# Designing a nanobody against an ArnR1-like winged helix protein

Our target is the ArnR1-like winged helix-turn-helix domain-containing protein from unclassified Thermoplasmatales.

Target sequence: MENELELIKRHIHVFKILKEKQPLGINKLSEITKYPKHMIRYSLRILEQDKLIKPSSKGAITSKESSEVMKLFKKSLDKIGRTIEEIKREN

Starting nanobody, numbered sequentially along the chain: EVQLVESGGGLVQPGGSLRLSCAASGFTISSYVMAWFRQAPGKEREFVAESAWPGIPSYGASVVGRFTMSRDDSKNTVYLQMNSLRAEDTAVYYCAATSLDSDSLPFDYWGQGTLVTVSS

In silico complex, binder last:
């Protein structure tokens, strides 16, 4: 559970840096975030699968769809938060 | 010449298991990011798993807990153990590789793929 939350936080952190400083490659993202390159690569892979970013010749960039995708993601986080509160009350 | 050759695909029933292999030649897998992707008909290619230095493989959300990626450096081969298979796992599975020091997200080398069909 806590590991999954830390992964989500890292993915969001990488996305926010790209939003401000795109395009960025893996090496520069690793320098900025202090995450090892393999963690950056994985976060970029997940962000790409979720349509938040895409590759370009100069590095990763945010997609045109990213604002809508982030809206849906935030709604999913709200649902998760409600489910967690239900679990805590039942136990 | 760099080559990636997948094998082990086939027809399997839901709930079943398969083990895929990807034999690499022309490079040593210990210096590369090795990965599995899959593509179902009419869909975009989907990330399945990658094994990068250091150690623990990373997985796509749709397969985590069911699939396990491993490496055998002595045979220059990576594996994908697929358990609890479902109809939605039906796809062509591709092995991919890029140098550990690559700065870009796309993989440089791809295999031809091996077909996995999950059907009753």
């Amino acid at each position: 559970m806590e590991n999954e939350l830390e992964l989500i936080k890292r993915h969001i952190h990488v996305f926010k840096i790209l939003k401000e400083k795109q395009p960025l490659g893996i090496n520069k993202l690793s320098e900025i975030t202090k995450y090892p390159k393999h963690m950056i690569r994985y976060s970029l892979r997940i962000l790409e699968q979720d349509k938040l970013i895409k590759p370009s010749s100069k590095g990763a960039i945010t997609s045109k769809e990213s604002s809508e995708v982030m809206k849906l993601f935030k709604k999913s986080l709200d649902k998760i938060g409600r489910t967690i509160e239900e679990i805590k009350r039942e136990n | 010449e760099v080559q990636l050759v997948e094998s082990g695909g086939g027809l399997v029933q839901p709930g079943g298991s398969l083990r895929l292999s990807c034999a690499a030649s022309g490079f040593t897998i210990s210096s590369y990011v090795m990965a599995w992707f899959r593509q179902a008909p009419g869909k975009e290619r989907e990330f399945v798993a990658e094994s990068a230095w250091p150690g623990i493989p990373s997985y796509g959300a749709s397969v985590v807990g069911r699939f396990t990626m491993s490496r055998d450096d002595s045979k220059n081969t990576v594996y994908l153990q697929m358990n609890s298979l479902r109809a939605e796992d039906t796809a062509v599975y591709y092995c991919a590789a890029t140098s550990l020091d690559s700065d870009s997200l796309p993989f440089d080398y791809w295999g031809q793929g091996t077909l996995v069909t999950v059907s009753s």

Every structure and binding outcome here is predicted, and none is measured.

## The CDR3 loop

We begin with two nanobody mutations in CDR3, Leu100His and Ser104Gly. Leu100 only grazes target Arg41, while the Ser104 backbone hydrogen-bonds to it. Predicted binding is much weaker, so the starting nanobody remains our baseline. No reliable complex emerges, though glycine may make the loop too flexible.

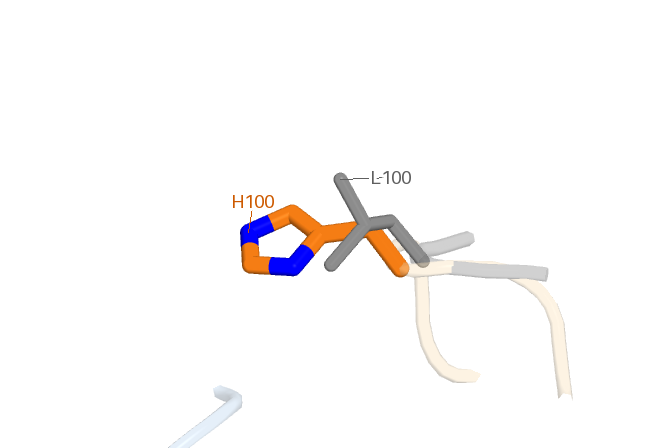
Leu100His is laid onto the baseline pose, old side chain gray and new orange, with no target residue (blue in other close-ups) near enough to draw. In every panel, a dashed line is a polar contact in that particular model; the text follows the consensus of the predictions, so the two can differ.

Next come Leu100Arg and Ser102Asp. Leu100 again gives up little, but the Ser102 backbone hydrogen-bonds to target Arg41. The predicted effect is strongly negative. Without a trustworthy pose, we cannot tell whether either new charge is responsible.

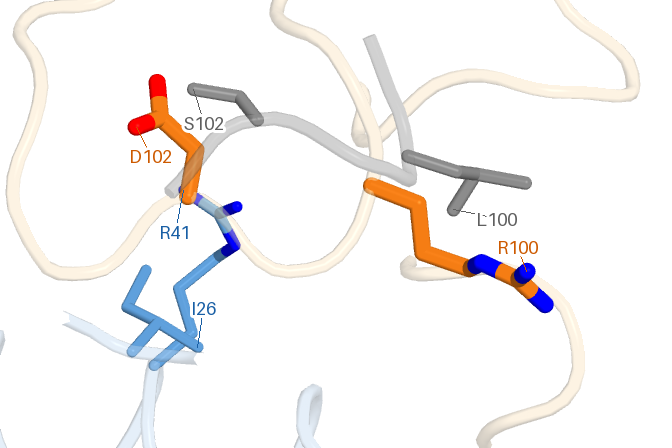
Ser102Asp and Leu100Arg are laid onto the baseline pose, with target Ile26 and Arg41.

Now take Tyr59Arg in CDR2 and Leu105Ile in CDR3. The Tyr59 backbone bonds to target Tyr42. Leu105 rests against Leu44, Arg45 and Glu48 on a target helix, its backbone bonding to Arg45. This design is predicted to bind far more weakly. It finds no convincing placement, so we cannot separate the mutations.

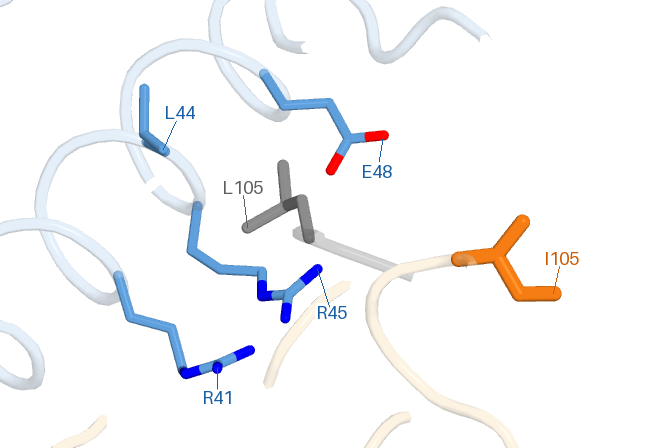
Leu105Ile is laid onto the baseline pose, with target Arg41, Leu44, Arg45 and Glu48.

Consider Ser104Thr and Pro106Ile. Ser104 has its backbone bond to target Arg41, and Pro106 lies against Pro55 on a target strand. Predicted binding is stronger, and this becomes the baseline. Thr104 keeps the bond, and Ile106 meets target Ser56. Binder Glu50 gains a salt bridge to target Arg41, while Ser102 loses its bond and Phe107 its packing against target Arg45. The branched side chains may steady the loop, but neither earns separate credit.

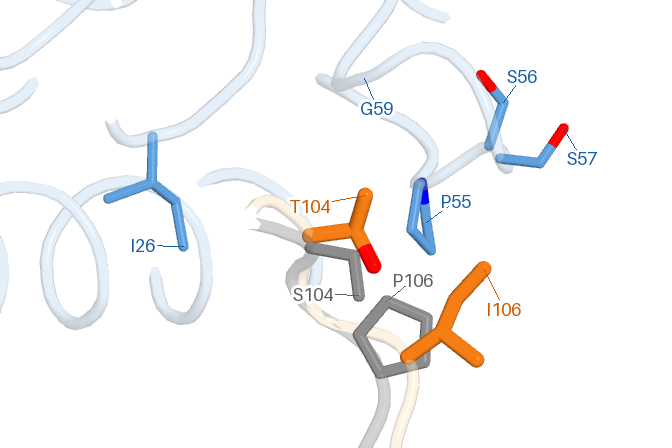
Ser104Thr and Pro106Ile appear with target Ile26, Pro55, Ser56, Ser57 and Gly59.

On this baseline we have Ser102Phe and Phe107Tyr. Ser102 now just brushes target Ile26 and Arg41, and Phe107 skims target Arg41 and Arg45. The predicted effect is sharply negative, with no dependable pose. Even lightly engaged positions may have little room for added bulk.

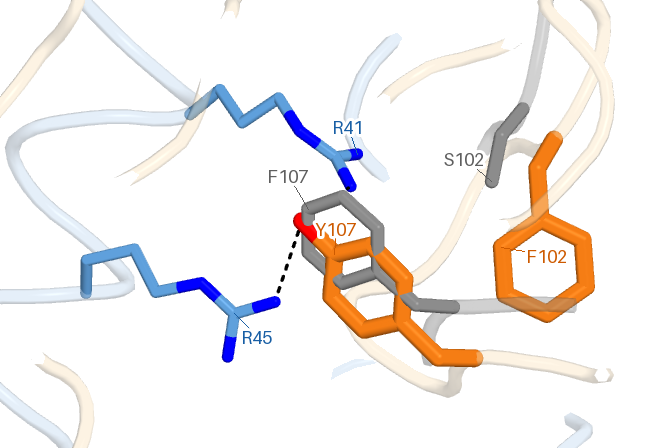
Phe107Tyr and Ser102Phe appear with target Arg41 and Arg45.

## CDR2 and CDR3 along the target helix

The next design pairs Tyr59Ile with Leu105Tyr, replacing the residue whose backbone bonds to target Tyr42 and the leucine against the helix. Predicted binding is far weaker. Both backbone bonds survive, and Tyr105 also reaches target Ile53 and Pro55, but binder Glu50 loses its packing and salt bridge with target Arg41. Perhaps the ring shifts the interface: touching more need not mean fitting better.

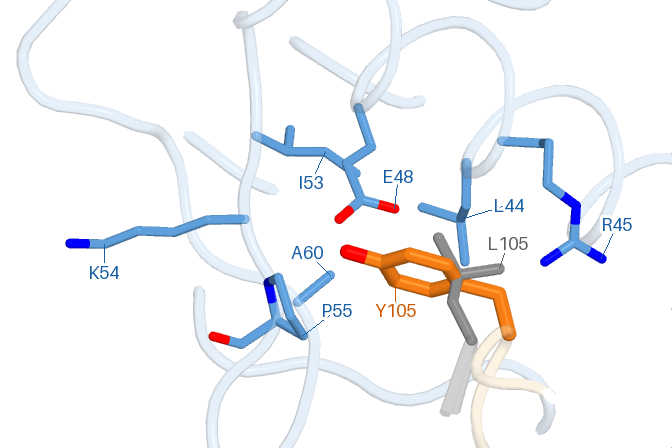
Leu105Tyr is shown with target residues including Leu44, Arg45, Glu48, Ile53 and Pro55.

What about Ser58Tyr with Leu105Ile? Ser58 sits against target Tyr42, and Leu105 against target Leu44, Arg45 and Glu48. The design is predicted to bind more tightly, and both mutations join the baseline. Tyr58 stays against Tyr42, and Ile105 adds target Pro55 to its helix contacts. Binder Ile106 also reaches Pro55, and Ser102 regains its bond to target Arg41, although Glu50 loses its bridge there. Snugger packing may explain the gain. Isoleucine's earlier poor showing probably reflects Tyr59Arg or the different baseline.

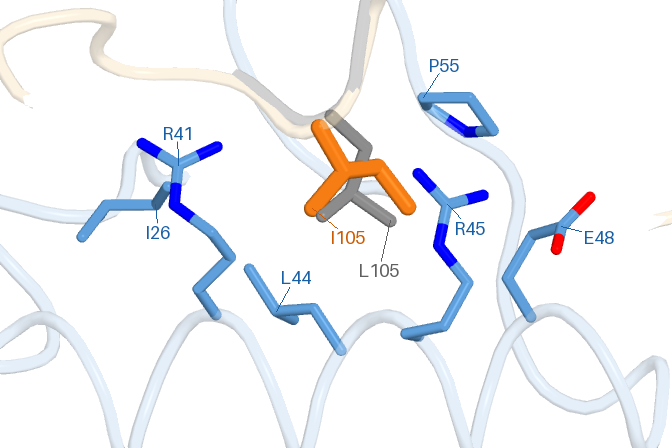
Leu105Ile appears with target Ile26, Arg41, Leu44, Arg45, Glu48 and Pro55.

Now we have Pro54Val and Ser102Val. Pro54, in CDR2, leans on target His38, and the Ser102 backbone bonds to target Arg41. Predicted binding is weaker. Both valines make only glancing contact, and binder Glu50 loses its salt bridge to target Arg45. New hydrogen bonds from binder Tyr58 and Tyr59 apparently do not compensate.

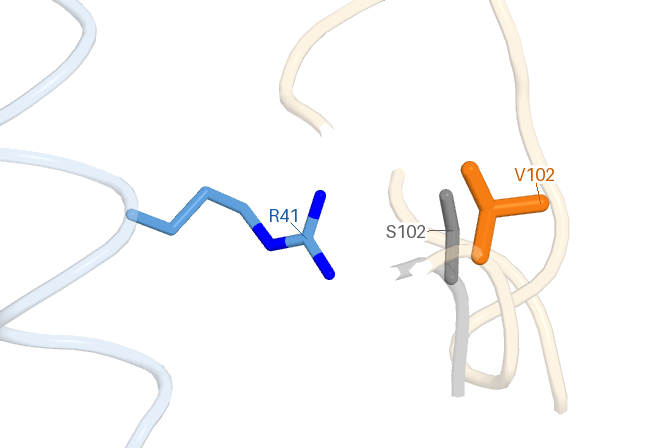
Ser102Val is shown beside target Arg41.

## The Gly25–Asn27 patch and neighboring contacts

Next are Tyr59Leu and Asp103Tyr. Tyr59 has no consistent contact in this baseline. Asp103 nestles against target Gly25 and Asn27, bonds backbone to backbone with Ile26, and hydrogen-bonds through its side chain to the Ile26 and Asn27 backbone and the Asn27 side chain. The predicted effect is strongly negative, and no reliable pose remains. A large ring probably cannot reproduce that close polar network.

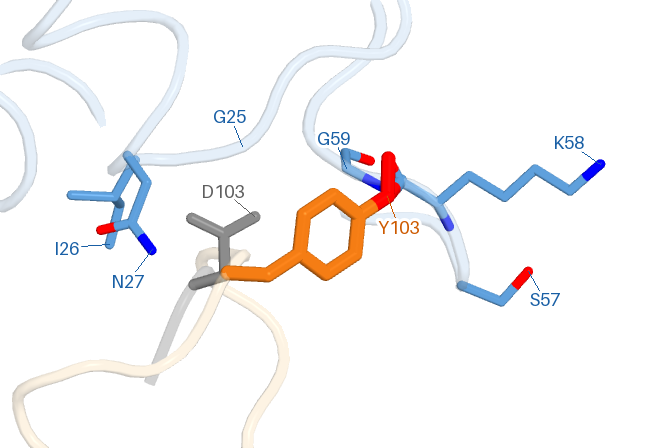
Asp103Tyr appears with target Gly25, Ile26, Asn27, Ser57, Lys58 and Gly59.

Take Thr104Ser with Ile105Pro. The Thr104 backbone bonds to target Arg41, and Ile105 spans the target's helix and Pro55. This design is predicted to bind much more weakly. Ser104 loses the bond, and Pro105 stops packing against target Arg45 and Glu48. Serine makes that bond in the starting nanobody, so proline's constrained backbone is the likelier cause.

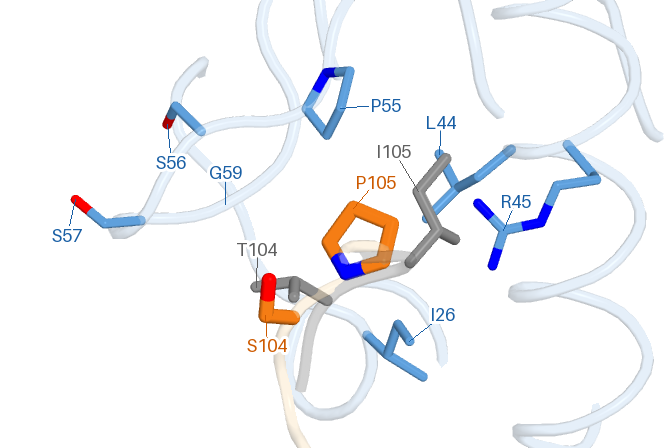
Ile105Pro and Thr104Ser appear with target residues including Ile26, Leu44, Arg45 and Pro55.

In CDR2, Pro54Gln and Tyr58Asp replace residues lying against target His38 and Tyr42, respectively. Predicted binding is about the same, and the baseline stays. Gln54 makes no lasting contact, while Asp58 still meets Tyr42. This suggests that neither the proline nor the aromatic ring is essential.

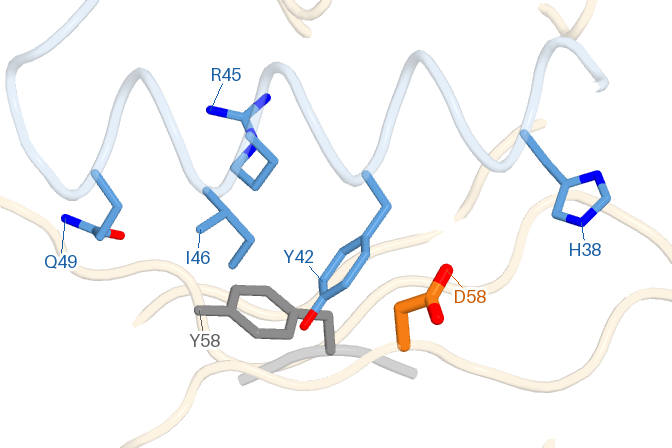
Tyr58Asp is shown with target His38, Tyr42, Arg45, Ile46 and Gln49.

Back in CDR3, Asp103Met and Ile105Asp alter the polar network at target Gly25–Asn27 and the packing around target Leu44. Predicted binding is much weaker, with no credible complex. Either could be responsible: methionine lacks aspartate's hydrogen-bonding oxygens, and Asp105 would bring negative charge near target Leu44 and Glu48.

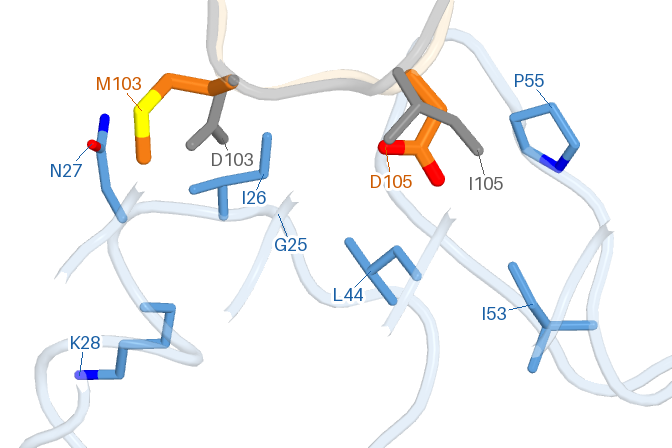
Ile105Asp and Asp103Met are laid onto the baseline pose, with target residues including Ile26, Asn27, Leu44 and Pro55.

Then come Ala52Phe and Asp103Gly. Ala52, in CDR2, hardly reaches target Arg41, while Asp103 holds target Ile26 and Asn27. We see a large negative predicted effect. Phe52 finds target His38, but Gly103 keeps only the backbone bond to Ile26, and binder Glu50 loses its bridge to target Arg45. The missing side-chain bonds at 103 are a plausible cause.

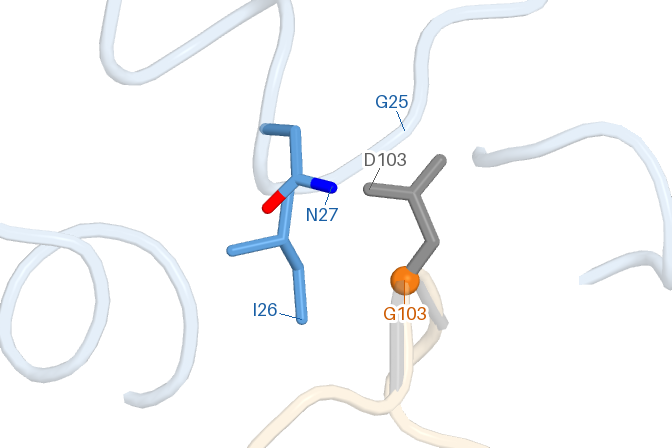
Asp103Gly appears with target Gly25, Ile26 and Asn27.

Now consider Tyr58Asn and Asp103Asn, changing the ring against target Tyr42 and that same polar network. Predicted binding is essentially unchanged, so we keep the baseline. Asn58 still meets Tyr42, and Asn103 reproduces all of aspartate's contacts. Shape and hydrogen bonding seem to matter more than charge at 103.

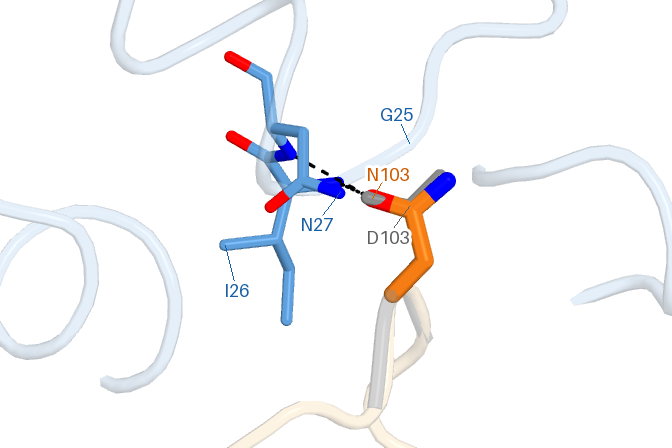
Asp103Asn appears with target Gly25, Ile26 and Asn27.

## Around target Arg41, Tyr42 and Arg45

Tyr58Asn returns, this time with Thr104Gly. Tyr58 rests on target Tyr42, and the Thr104 backbone bonds to target Arg41. The design is predicted to bind far more weakly. Asn58 keeps its contact, but Gly104 loses the bond and binder Ile106 leaves target Ser56. Since Asn58 is tolerated in the preceding design, a loop loosened by glycine is the likely explanation.

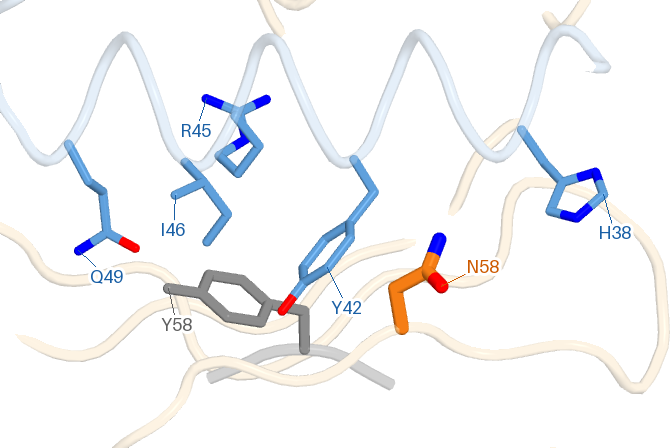
Tyr58Asn is shown with target His38, Tyr42, Arg45, Ile46 and Gln49.

Next we have Glu50Met and Asp103Val. Glu50, in CDR2, forms a salt bridge with target Arg45, and Asp103 engages target Gly25–Asn27. Predicted binding is far weaker, and the pose is uncertain. Valine cannot supply aspartate's side-chain bonds, and removing a negative charge beside the target's arginines may add to the cost.

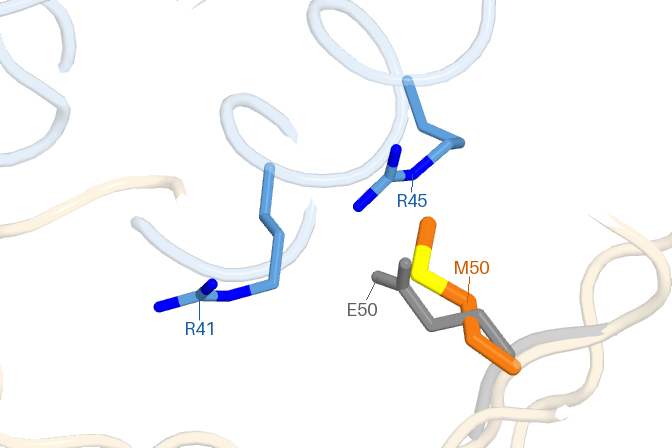
Glu50Met is laid onto the baseline pose, with target Arg41 and Arg45.

Now take Pro57Thr and Ser102Thr. Pro57, in CDR2, has no stable target contact, and the Ser102 backbone bonds to target Arg41. The predicted effect is positive, giving us a new baseline. Thr57 stays off the target, and Thr102 only grazes target Ile26 and Arg41. Elsewhere, binder Phe47 and Tyr59 engage target Tyr42, Tyr58 hydrogen-bonds to target His38, and Glu50 loses its salt bridge. The benefit may be indirect, but similar shifts accompany the poorer Pro54Val and Ser102Val design, so contacts alone do not explain it.

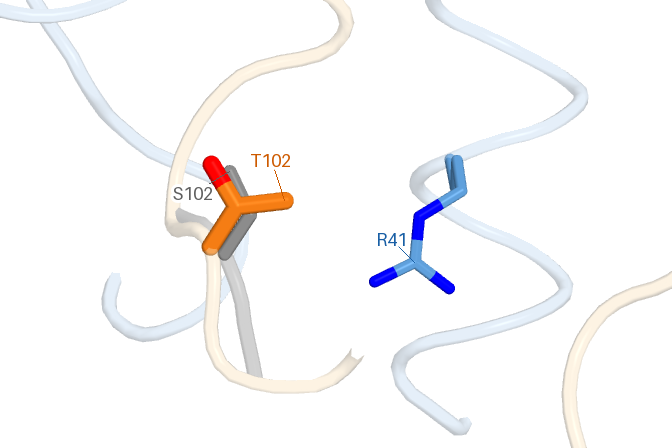
Ser102Thr is shown beside target Arg41.

Consider Tyr58Leu with Ile106Pro. Tyr58 lies against target His38 and Tyr42, hydrogen-bonding to the histidine, while Ile106 covers target Pro55 and Ser56. Predicted binding is much weaker. Leu58 retains only Tyr42, Pro106 retains only Pro55, and binder Ile105 loses its packing against target Arg41 and Pro55. Given the earlier tolerance at 58, proline may be reshaping CDR3, though both mutations could contribute.

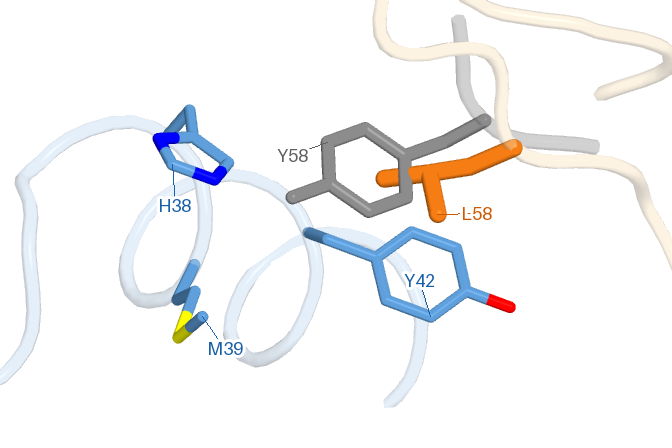
Tyr58Leu appears with target His38, Met39 and Tyr42.

## The whole interface

Our best design carries Pro57Thr, Ser58Tyr, Ser102Thr, Ser104Thr, Leu105Ile and Pro106Ile, and is predicted to bind much more tightly than the starting nanobody.

Final sequence: EVQLVESGGGLVQPGGSLRLSCAASGFTISSYVMAWFRQAPGKEREFVAESAWPGITYYGASVVGRFTMSRDDSKNTVYLQMNSLRAEDTAVYYCAATSLDTDTIIFDYWGQGTLVTVSS

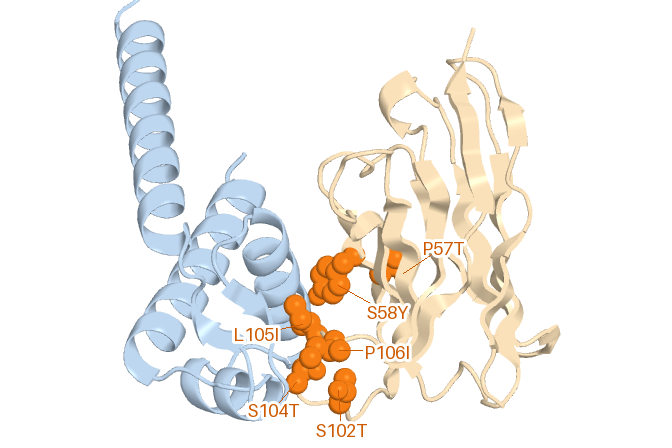
The final complex shows the target in pale blue and the binder in pale orange, with side chains that differ from the start as orange spheres.

So what does this target want? Our mutations come in pairs, so preferences at single positions are inferences. The predictions favor a CDR3 with a short, polar aspartate or asparagine at 103, bonding to target Ile26 and Asn27. They favor threonine at 104, followed by branched, hydrophobic isoleucines at 105 and 106 that reach from the target's helix to its Pro55 and Ser56.

In CDR2, position 58 meets target Tyr42 with tyrosine, aspartate or asparagine, and threonine at 57 is favored together with threonine at CDR3 position 102. Binder Val33, Phe37, Phe47 and Glu50 line the target helix, and Glu44 pairs with target Lys51, though among these only Glu50 is ever varied.

The predictions argue against glycine at 103 or 104, hydrophobic side chains at 103, and tyrosine, proline or aspartate at 105. They also suggest caution about restoring Pro106, replacing Tyr59 or Leu100, or putting aspartate, valine or phenylalanine at 102.